# A minibinder against undecaprenyl-diphosphate phosphatase

The surface this binder covers on undecaprenyl-diphosphate phosphatase, from Pseudomonadota, is mostly helical, with greasy side chains bordered by arginines and lysines. All structures and effects on binding described here are computed, not measured.

Target sequence: MEKLSALLENTAETIEDADAALVEKVAPSDKAAVQALSLIGEIGDQPPMRALCASIIIFGLIRRDAKLTLAGVRMLTAHTIATKAKNVLKKRVDRVRPDAREGEDDHRVKAGVSASHDETSFPSGHSAGALAVGAAFGRAFPEHKAVAVGSATAIALLQVPRRSHYLSDVIVGSAIGLVCEGVVDRLIRGFGLSGRRRRA

Starting binder, 88 residues: DDDDDDDDDDDYYLELLTALRLLFFVTGGDVNDDDADELVEWIKDKKNNPDHKKKPNPKQDKFLDKFLKLILKDDKKEKKKKKKKKKK

A model of the two together, with the target as the first chain:
């Protein structure tokens, strides 16, 4: 147990140090460039993502289009579950964001209960929400999957050069989003009777 | 033609019913077995009531209003948080 604990701590420190180094390598030094990236990255915030999902639902309802309404409902459900799941971790972990880093160990992941924006870097909510929405949209419209997932991935990765999150925050957040979307799909297909009828 | 289209639509209606129940559950909304059924039935009833004559009945209209409030609910909480942050 002590050897495993030491291995996990050394691996975590290596990842945390690589995270900090990557931000300094890819983030622009020009404040105007960082602000431009931040404006683009705000598309991944919860309100714009929820507005996208709601717009698809409302448009589907106006047209009485079951496929389009289902797509929006899948997207909103996946976004909601992913947001709740990442909040479970975010409320139990402190990590100072790259743009608020002052101390030598601020980039470390620590157990904690801070609600401060500057201390809630891990995991990335933008990444969880964007990947959940993108994956759900791509599942509903497979012909647009590459654009949907690619756009979501771009939003998630943008958090690093805008100094909002470390890459490991983004990876864990993205994994949460994808897992939550997969669970939503399995629940919808697993409790729906239509899947059995089409397979027969 | 219509037979093939009807079969494909049946798959979406059943999945939509399940997805609506899941959404209500995860957002903490009150869901009974009839709420999601009413919304799906309103969507299905497009063939029987074309055009503007196809307005939701009062029961369906209440469910649509409840549903729309549910999907837009969290925007108010986020706006309040942003206003508090801007004051500082």
């Amino acid at each position: 147990m002590e050897k495993l604990s030491a291995l996990l701590e050394n691996t975590a420190e290596t990842i945390e140090d690589a995270d900090a180094a990557l931000v300094e390598k890819v983030a622009p030094s020009d404040k105007a460039a960082v602000q431009a990236l931040s404006l683009i990255g705000e598309i991944g915030d919860q309100p714009p993502m929820r507005a996208l999902c709601a717009s698809i639902i409302i448009f589907g309802l106006i047209r009485r289009d079951a496929k389009l309404t289902l797509a929006g409902v899948r997207m909103l459900t996946a976004h909601t579950i992913a947001t709740k799941a990442k909040n479970v971790l975010k409320k139990r972990v402190d990590r100072v964001r790259p743009d608020a880093r002052e101390g030598e160990d601020d980039h470390r992941v620590k157990a904690g209960v801070s609600a401060s924006h500057d201390e809630t870097s891990f995991p990335s909510g933008h990444s969880a929400g964007a990947l959940a929405v993108g994956a759900a949209f791509g599942r509903a419209f497979p012909e647009h999957k590459a654009v949907a997932v690619g756009s979501a991935t771009a939003i998630a990765l943008l958090q690093v050069p805008r100094r909002s999150h470390y890459l490991s925050d983004v990876i864990v957040g993205s994994a949460i989003g994808l897992v939550c979307e997969g669970v939503v799909d399995r629940l919808i297909r697993g409790f729906g009777l239509s899947g059995r009828r089409r397979r027969a | 033609d219509d037979d093939d289209d009807d079969d494909d639509d049946d798959d979406y209606y059943l999945e939509l019913l399940t997805a609506l129940r899941l959404l209500f559950f995860v957002t903490g909304g009150d869901v009974n077995d009839d709420d999601a059924d009413e919304l799906v039935e309103w969507i299905k009833d497009k063939k029987n009531n074309p055009d503007h004559k196809k307005k939701p009945n009062p029961k369906q209209d209440k469910f649509l209003d409840k549903f729309l409030k549910l999907i837009l609910k969290d925007d108010k909480k986020e706006k309040k948080k942003k206003k508090k942050k801007k004051k500082k």

The binder's first helix lies across the target's L70, V73, T77 and I188. Its second meets the target's L61, R64 and A66, and its third covers the target's A54, I57 and I58. The starting design is the first running best.

## L to V at position 64, K to N at positions 87 and 88

This variant's predicted affinity comes out behind the running best. The binder's L64, in helix 3, only grazes the target's L61, and the shorter valine loses that touch. Neither tail position holds the target before or after, so the contacts explain little.

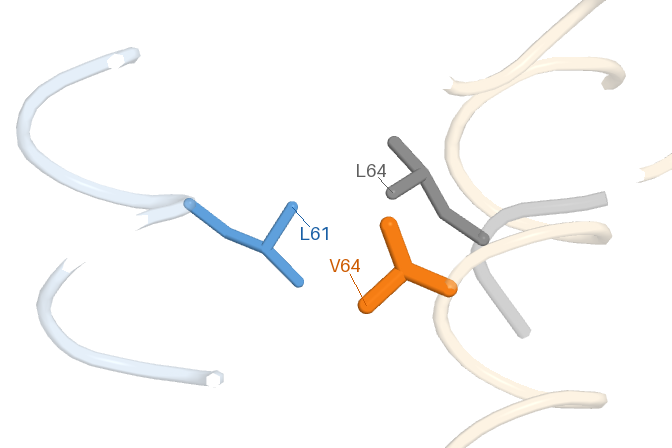
Binder mutation L to V at position 64 beside target L61, with the old side chain gray, the new one orange and target residues blue. The close-ups each come from a single predicted structure, whose polar contacts are dashed; the description keeps to bonds found in a majority of the models.

## W to Q at position 42, K to W at position 46, I to Q at position 71

Compared with the running best, this binder shows a large predicted loss of affinity, and cannot be placed reliably. Originally, binder W42 and K46 lean on target R64, while binder I71 nestles among target A54, I57 and L76. Polar glutamine probably suits that greasy patch poorly, though any of the three mutations could be responsible.

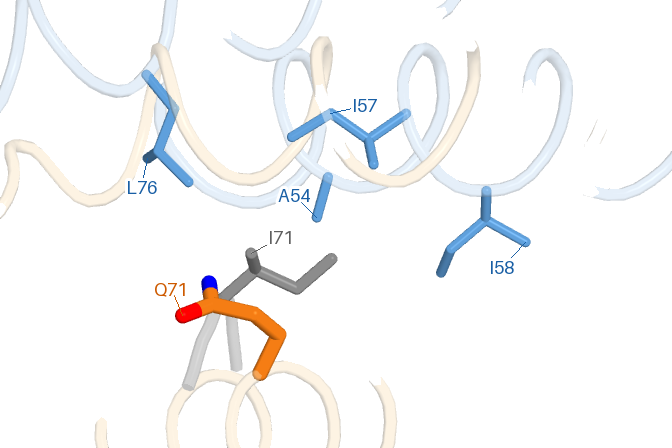
I to Q at position 71, overlaid on the earlier pose, with target A54, I57, I58 and L76.

## D to E at position 7, W to Y at position 42, I to Y at position 43

The prediction here is sharply reduced binding, with no dependable pose. Binder position 7 starts out free of the target, but binder W42 and I43 together cover target L61, R64 and A66. Two tyrosines may fit that spot badly, since one shrinks a ring and the other adds bulk.

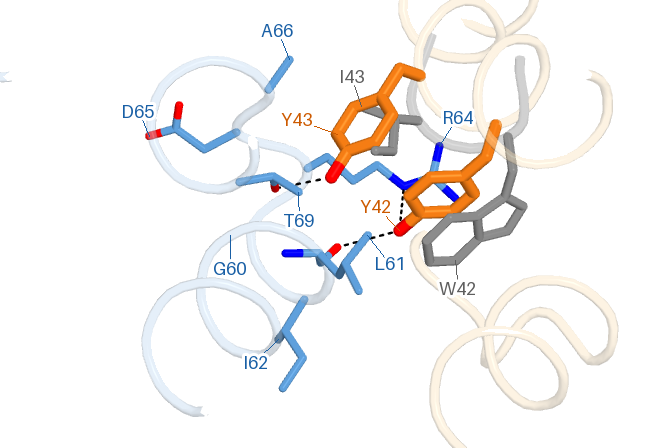
The mutations to Y at positions 42 and 43, near target L61, R64, A66 and T69.

## L to Y at position 20, L to R at position 22, E to R at position 78

These mutations are expected to weaken the complex greatly, and its arrangement becomes uncertain. In helix 1, binder L20 rests on target V73, and binder L22 on target T77, V184 and L187. Arginine at 22 plausibly forces charge onto a nonpolar surface. Binder E78 only skims the target beforehand.

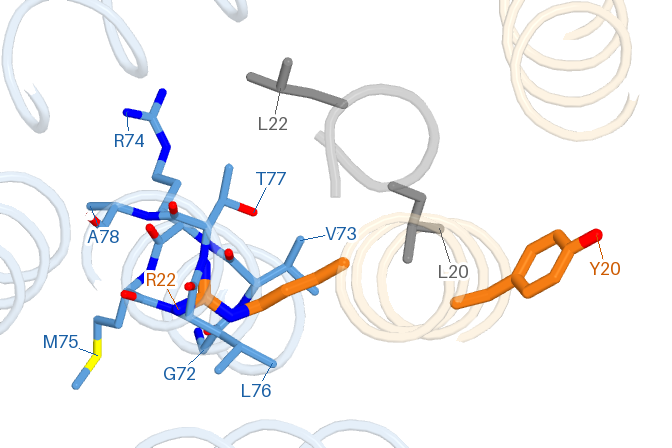
L to Y at position 20 and L to R at position 22, overlaid on the earlier pose, near target V73, L76 and T77.

## D to Q at position 11, V to T at position 26, D to S at position 45

This variant is predicted to bind more weakly than the running best. Binder Q11 loses the aspartate's hydrogen bond to target S194. Binder T26 keeps target I81 but gives up T80. New hydrogen bonds, from binder T26 to target K84 and binder S45 to target R64, apparently do not compensate.

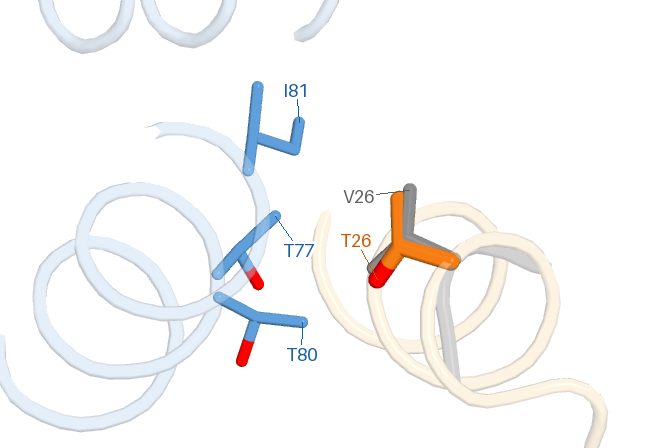
V to T at position 26, with target T77, T80 and I81.

## A to M at position 19, K to Y at position 54, K to T at position 85

Modelled affinity falls behind the running best. Binder A19 sits against target V73 and I188, and methionine additionally reaches L70, R74, T77 and V184. However, the binder shifts, and its L22 and F67 lose target L187 and L61, respectively. The larger side chain may act as a wedge. Binder positions 54 and 85 remain marginal.

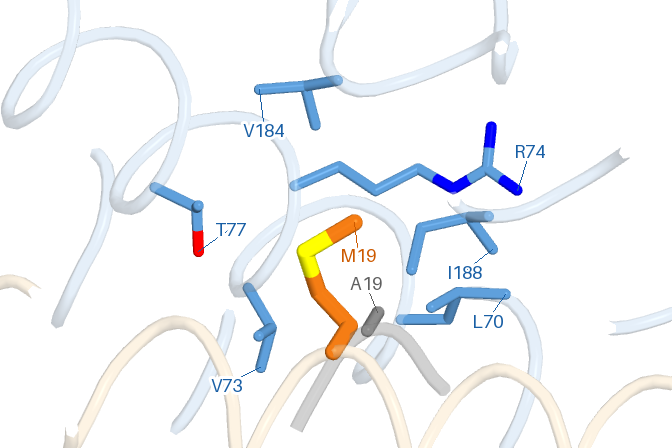
A to M at position 19, among target L70, V73, R74, T77, V184 and I188.

## I to S at position 43, K to D at position 54, F to L at position 67

This binder shows a predicted loss of affinity against the running best. Its I43 covers target R64 and A66, and its F67 covers target I57 and L61. The smaller replacements hold neither patch, binder D54 loses a faint touch on target R64, and the pose moves. Lost nonpolar coverage is a likely cause.

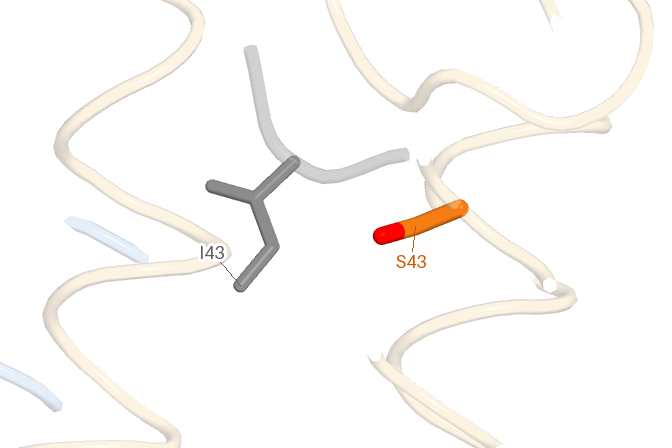
I to S at position 43, with the old binder overlaid on the new pose and no target residue near enough to draw.

## Y to K at position 13, E to L at position 15, T to L at position 27

The computed effect is reduced binding. Binder K13 loses the tyrosine's contact with target A66. Binder L15 still meets target L70 and I188 and adds R189, but cannot keep the glutamate's salt bridge with target R74. Binder L27, like the threonine, only brushes the target.

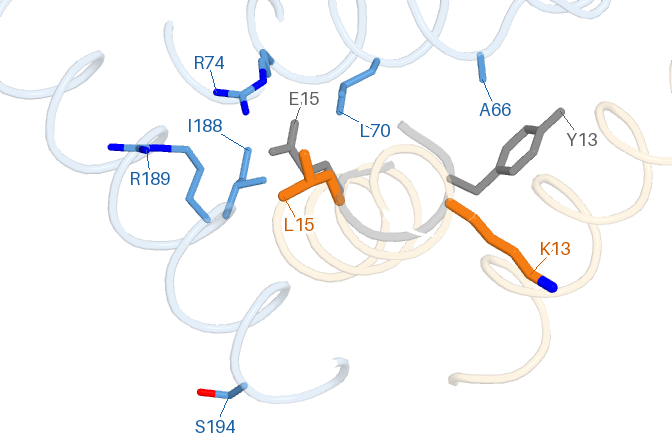
E to L at position 15 and Y to K at position 13, near target A66, L70, R74 and I188.

## D to E at position 11, Y to Q at position 12, I to Y at position 43

This set is expected to weaken the complex. Binder Y43 extends to target D65 and T69, hydrogen-bonding to the latter, and binder Q12 retains target A66 and K67. But binder E11 lets go of target S194, and binder D74 loses its salt bridge with target R50. A local gain need not improve the whole interface.

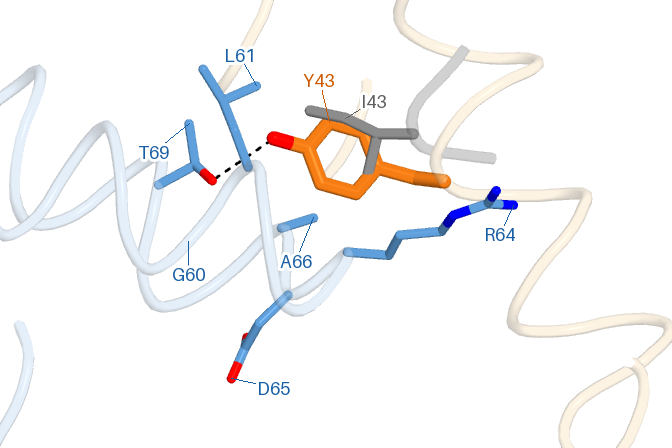
I to Y at position 43, beside target R64, D65, A66 and T69.

## D to N at position 7, D to T at position 11, E to P at position 15

This variant is predicted to bind about as strongly as the running best, which remains the starting design. Binder position 7 stays uninvolved, binder T11 loses target S194, and binder P15 keeps only target L70. The contacts do not explain this tolerance, but it suggests that the bonds to target S194 and R74 are dispensable.

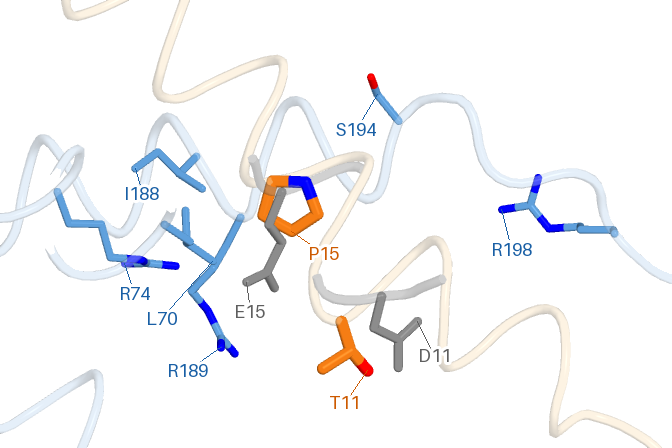
E to P at position 15 and D to T at position 11, near target L70, R74, I188 and S194.

## T to R at position 27, I to F at position 43, P to I at position 56

Predicted affinity comes out ahead, and this variant becomes the running best. Binder F43 keeps target R64 and A66 while spreading onto L61, D65 and T69. Binder R27 turns a glancing contact into a hold on target L76 and T80, with a hydrogen bond to T80, despite the like charge of target R50 nearby. Binder position 56 stays off the interface. The ring and the arginine are both plausible contributors, and all three mutations carry forward.

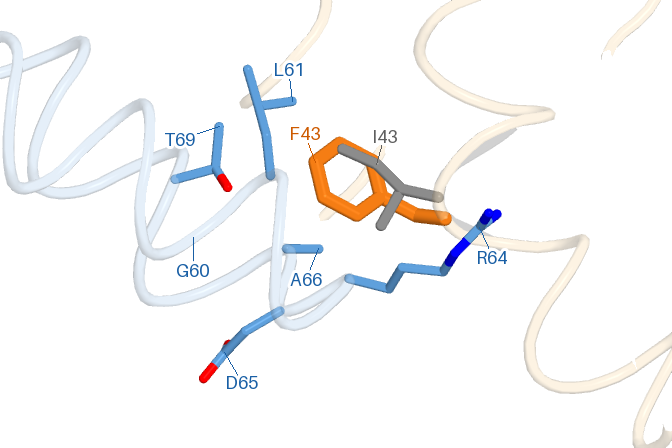
I to F at position 43, against target L61, R64, D65, A66 and T69.

## L to M at position 14, F to N at position 43, I to M at position 71

Against the new running best, this binder shows a steep predicted loss of affinity and no trustworthy placement. Asparagine removes the broad ring at binder position 43. The methionines replace binder L14, which touches target R196, and binder I71, whose branched shape may better fit target A54, I57, I58 and L76.

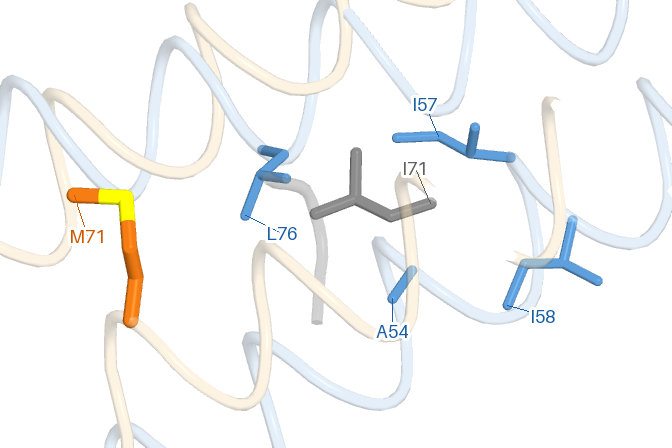
I to M at position 71, overlaid on the earlier pose, with target A54, I57, I58 and L76.

## T to W at position 18, A to M at position 19, E to R at position 78

The prediction is much poorer binding, with the pose unresolved. Binder T18 and A19 are small residues pressed against target I188, so enlarging both probably crowds helix 1. Binder E78 has no lasting contact in the running best.

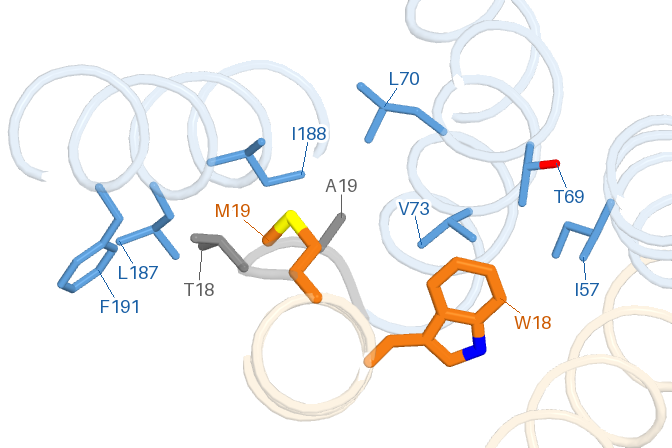
T to W at position 18 and A to M at position 19, overlaid on the earlier pose, near target V73, I188 and F191.

## D to E at position 7, T to V at position 18, K to V at position 46

These mutations are expected to weaken the complex severely, leaving its geometry in doubt. Valine matches the size of binder T18, which meets target I188 and F191, but lacks its hydroxyl. At binder position 46, valine may be too short to reach target R64. Binder D7 is peripheral. The size of the loss is hard to explain from these contacts.

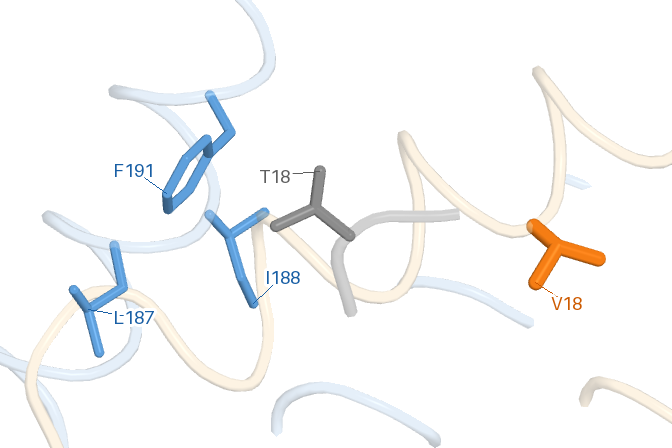
T to V at position 18, overlaid on the earlier pose, with target L187, I188 and F191.

## D to E at position 10, L to V at position 64, K to N at position 88

This variant is predicted to bind more strongly and becomes the running best. None of the new residues holds the target, and binder V64 gives up target L61. Elsewhere, binder L16 and L20 regain target A66 and V73, and binder H52 forms a backbone hydrogen bond with target R64, so the benefit may be indirect. The mutations at 64 and 88 also appear in the first variant, which fares worse, so their effect may depend on the accompanying sequence.

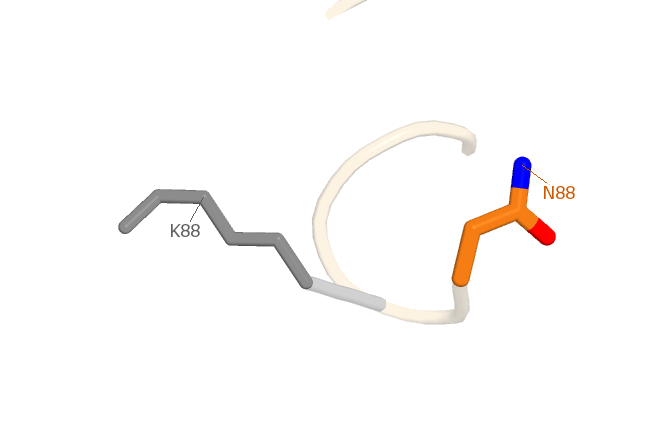
K to N at position 88, with the old binder overlaid on the new pose and no target residue near enough to draw.

## The resulting design

That last variant is the overall best, with a confidently modelled interface and predicted binding far better than the start. It carries E10, R27, F43, I56, V64 and N88.

Final sequence: DDDDDDDDDEDYYLELLTALRLLFFVRGGDVNDDDADELVEWFKDKKNNPDHKKKINPKQDKFVDKFLKLILKDDKKEKKKKKKKKKN

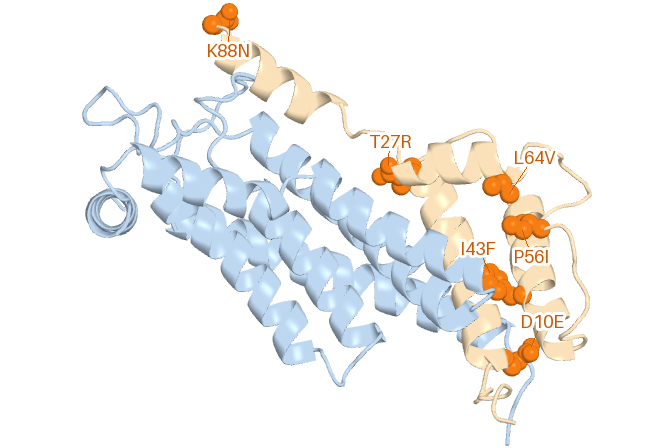
The whole final complex, with the target pale blue, the binder pale orange and side chains that differ from the start as orange spheres.

## What this target wants from a binder

Mutations always come in threes here, so advice on single positions is inferred. The predictions favor a first helix with nonpolar L16, L20, L22, L23 and V26 along the target's surface from A66 to I81, and small T18 and A19 facing target I188. They favor aromatic W42 and F43 over target L61 and R64, with F67 and I71 covering the patch around target I57.

Around the edge, the best design has binder R27 hydrogen-bonding to target T80, and binder D45 and D74 pairing with target R64 and R50. Binder positions 11 and 15 appear more forgiving.

The predictions argue against bulk at binder positions 18 and 19, charge at 22, small polar residues at 43, and replacing W42, K46 or I71. Extra contacts at one position seem worthwhile only when the rest of the interface stays seated.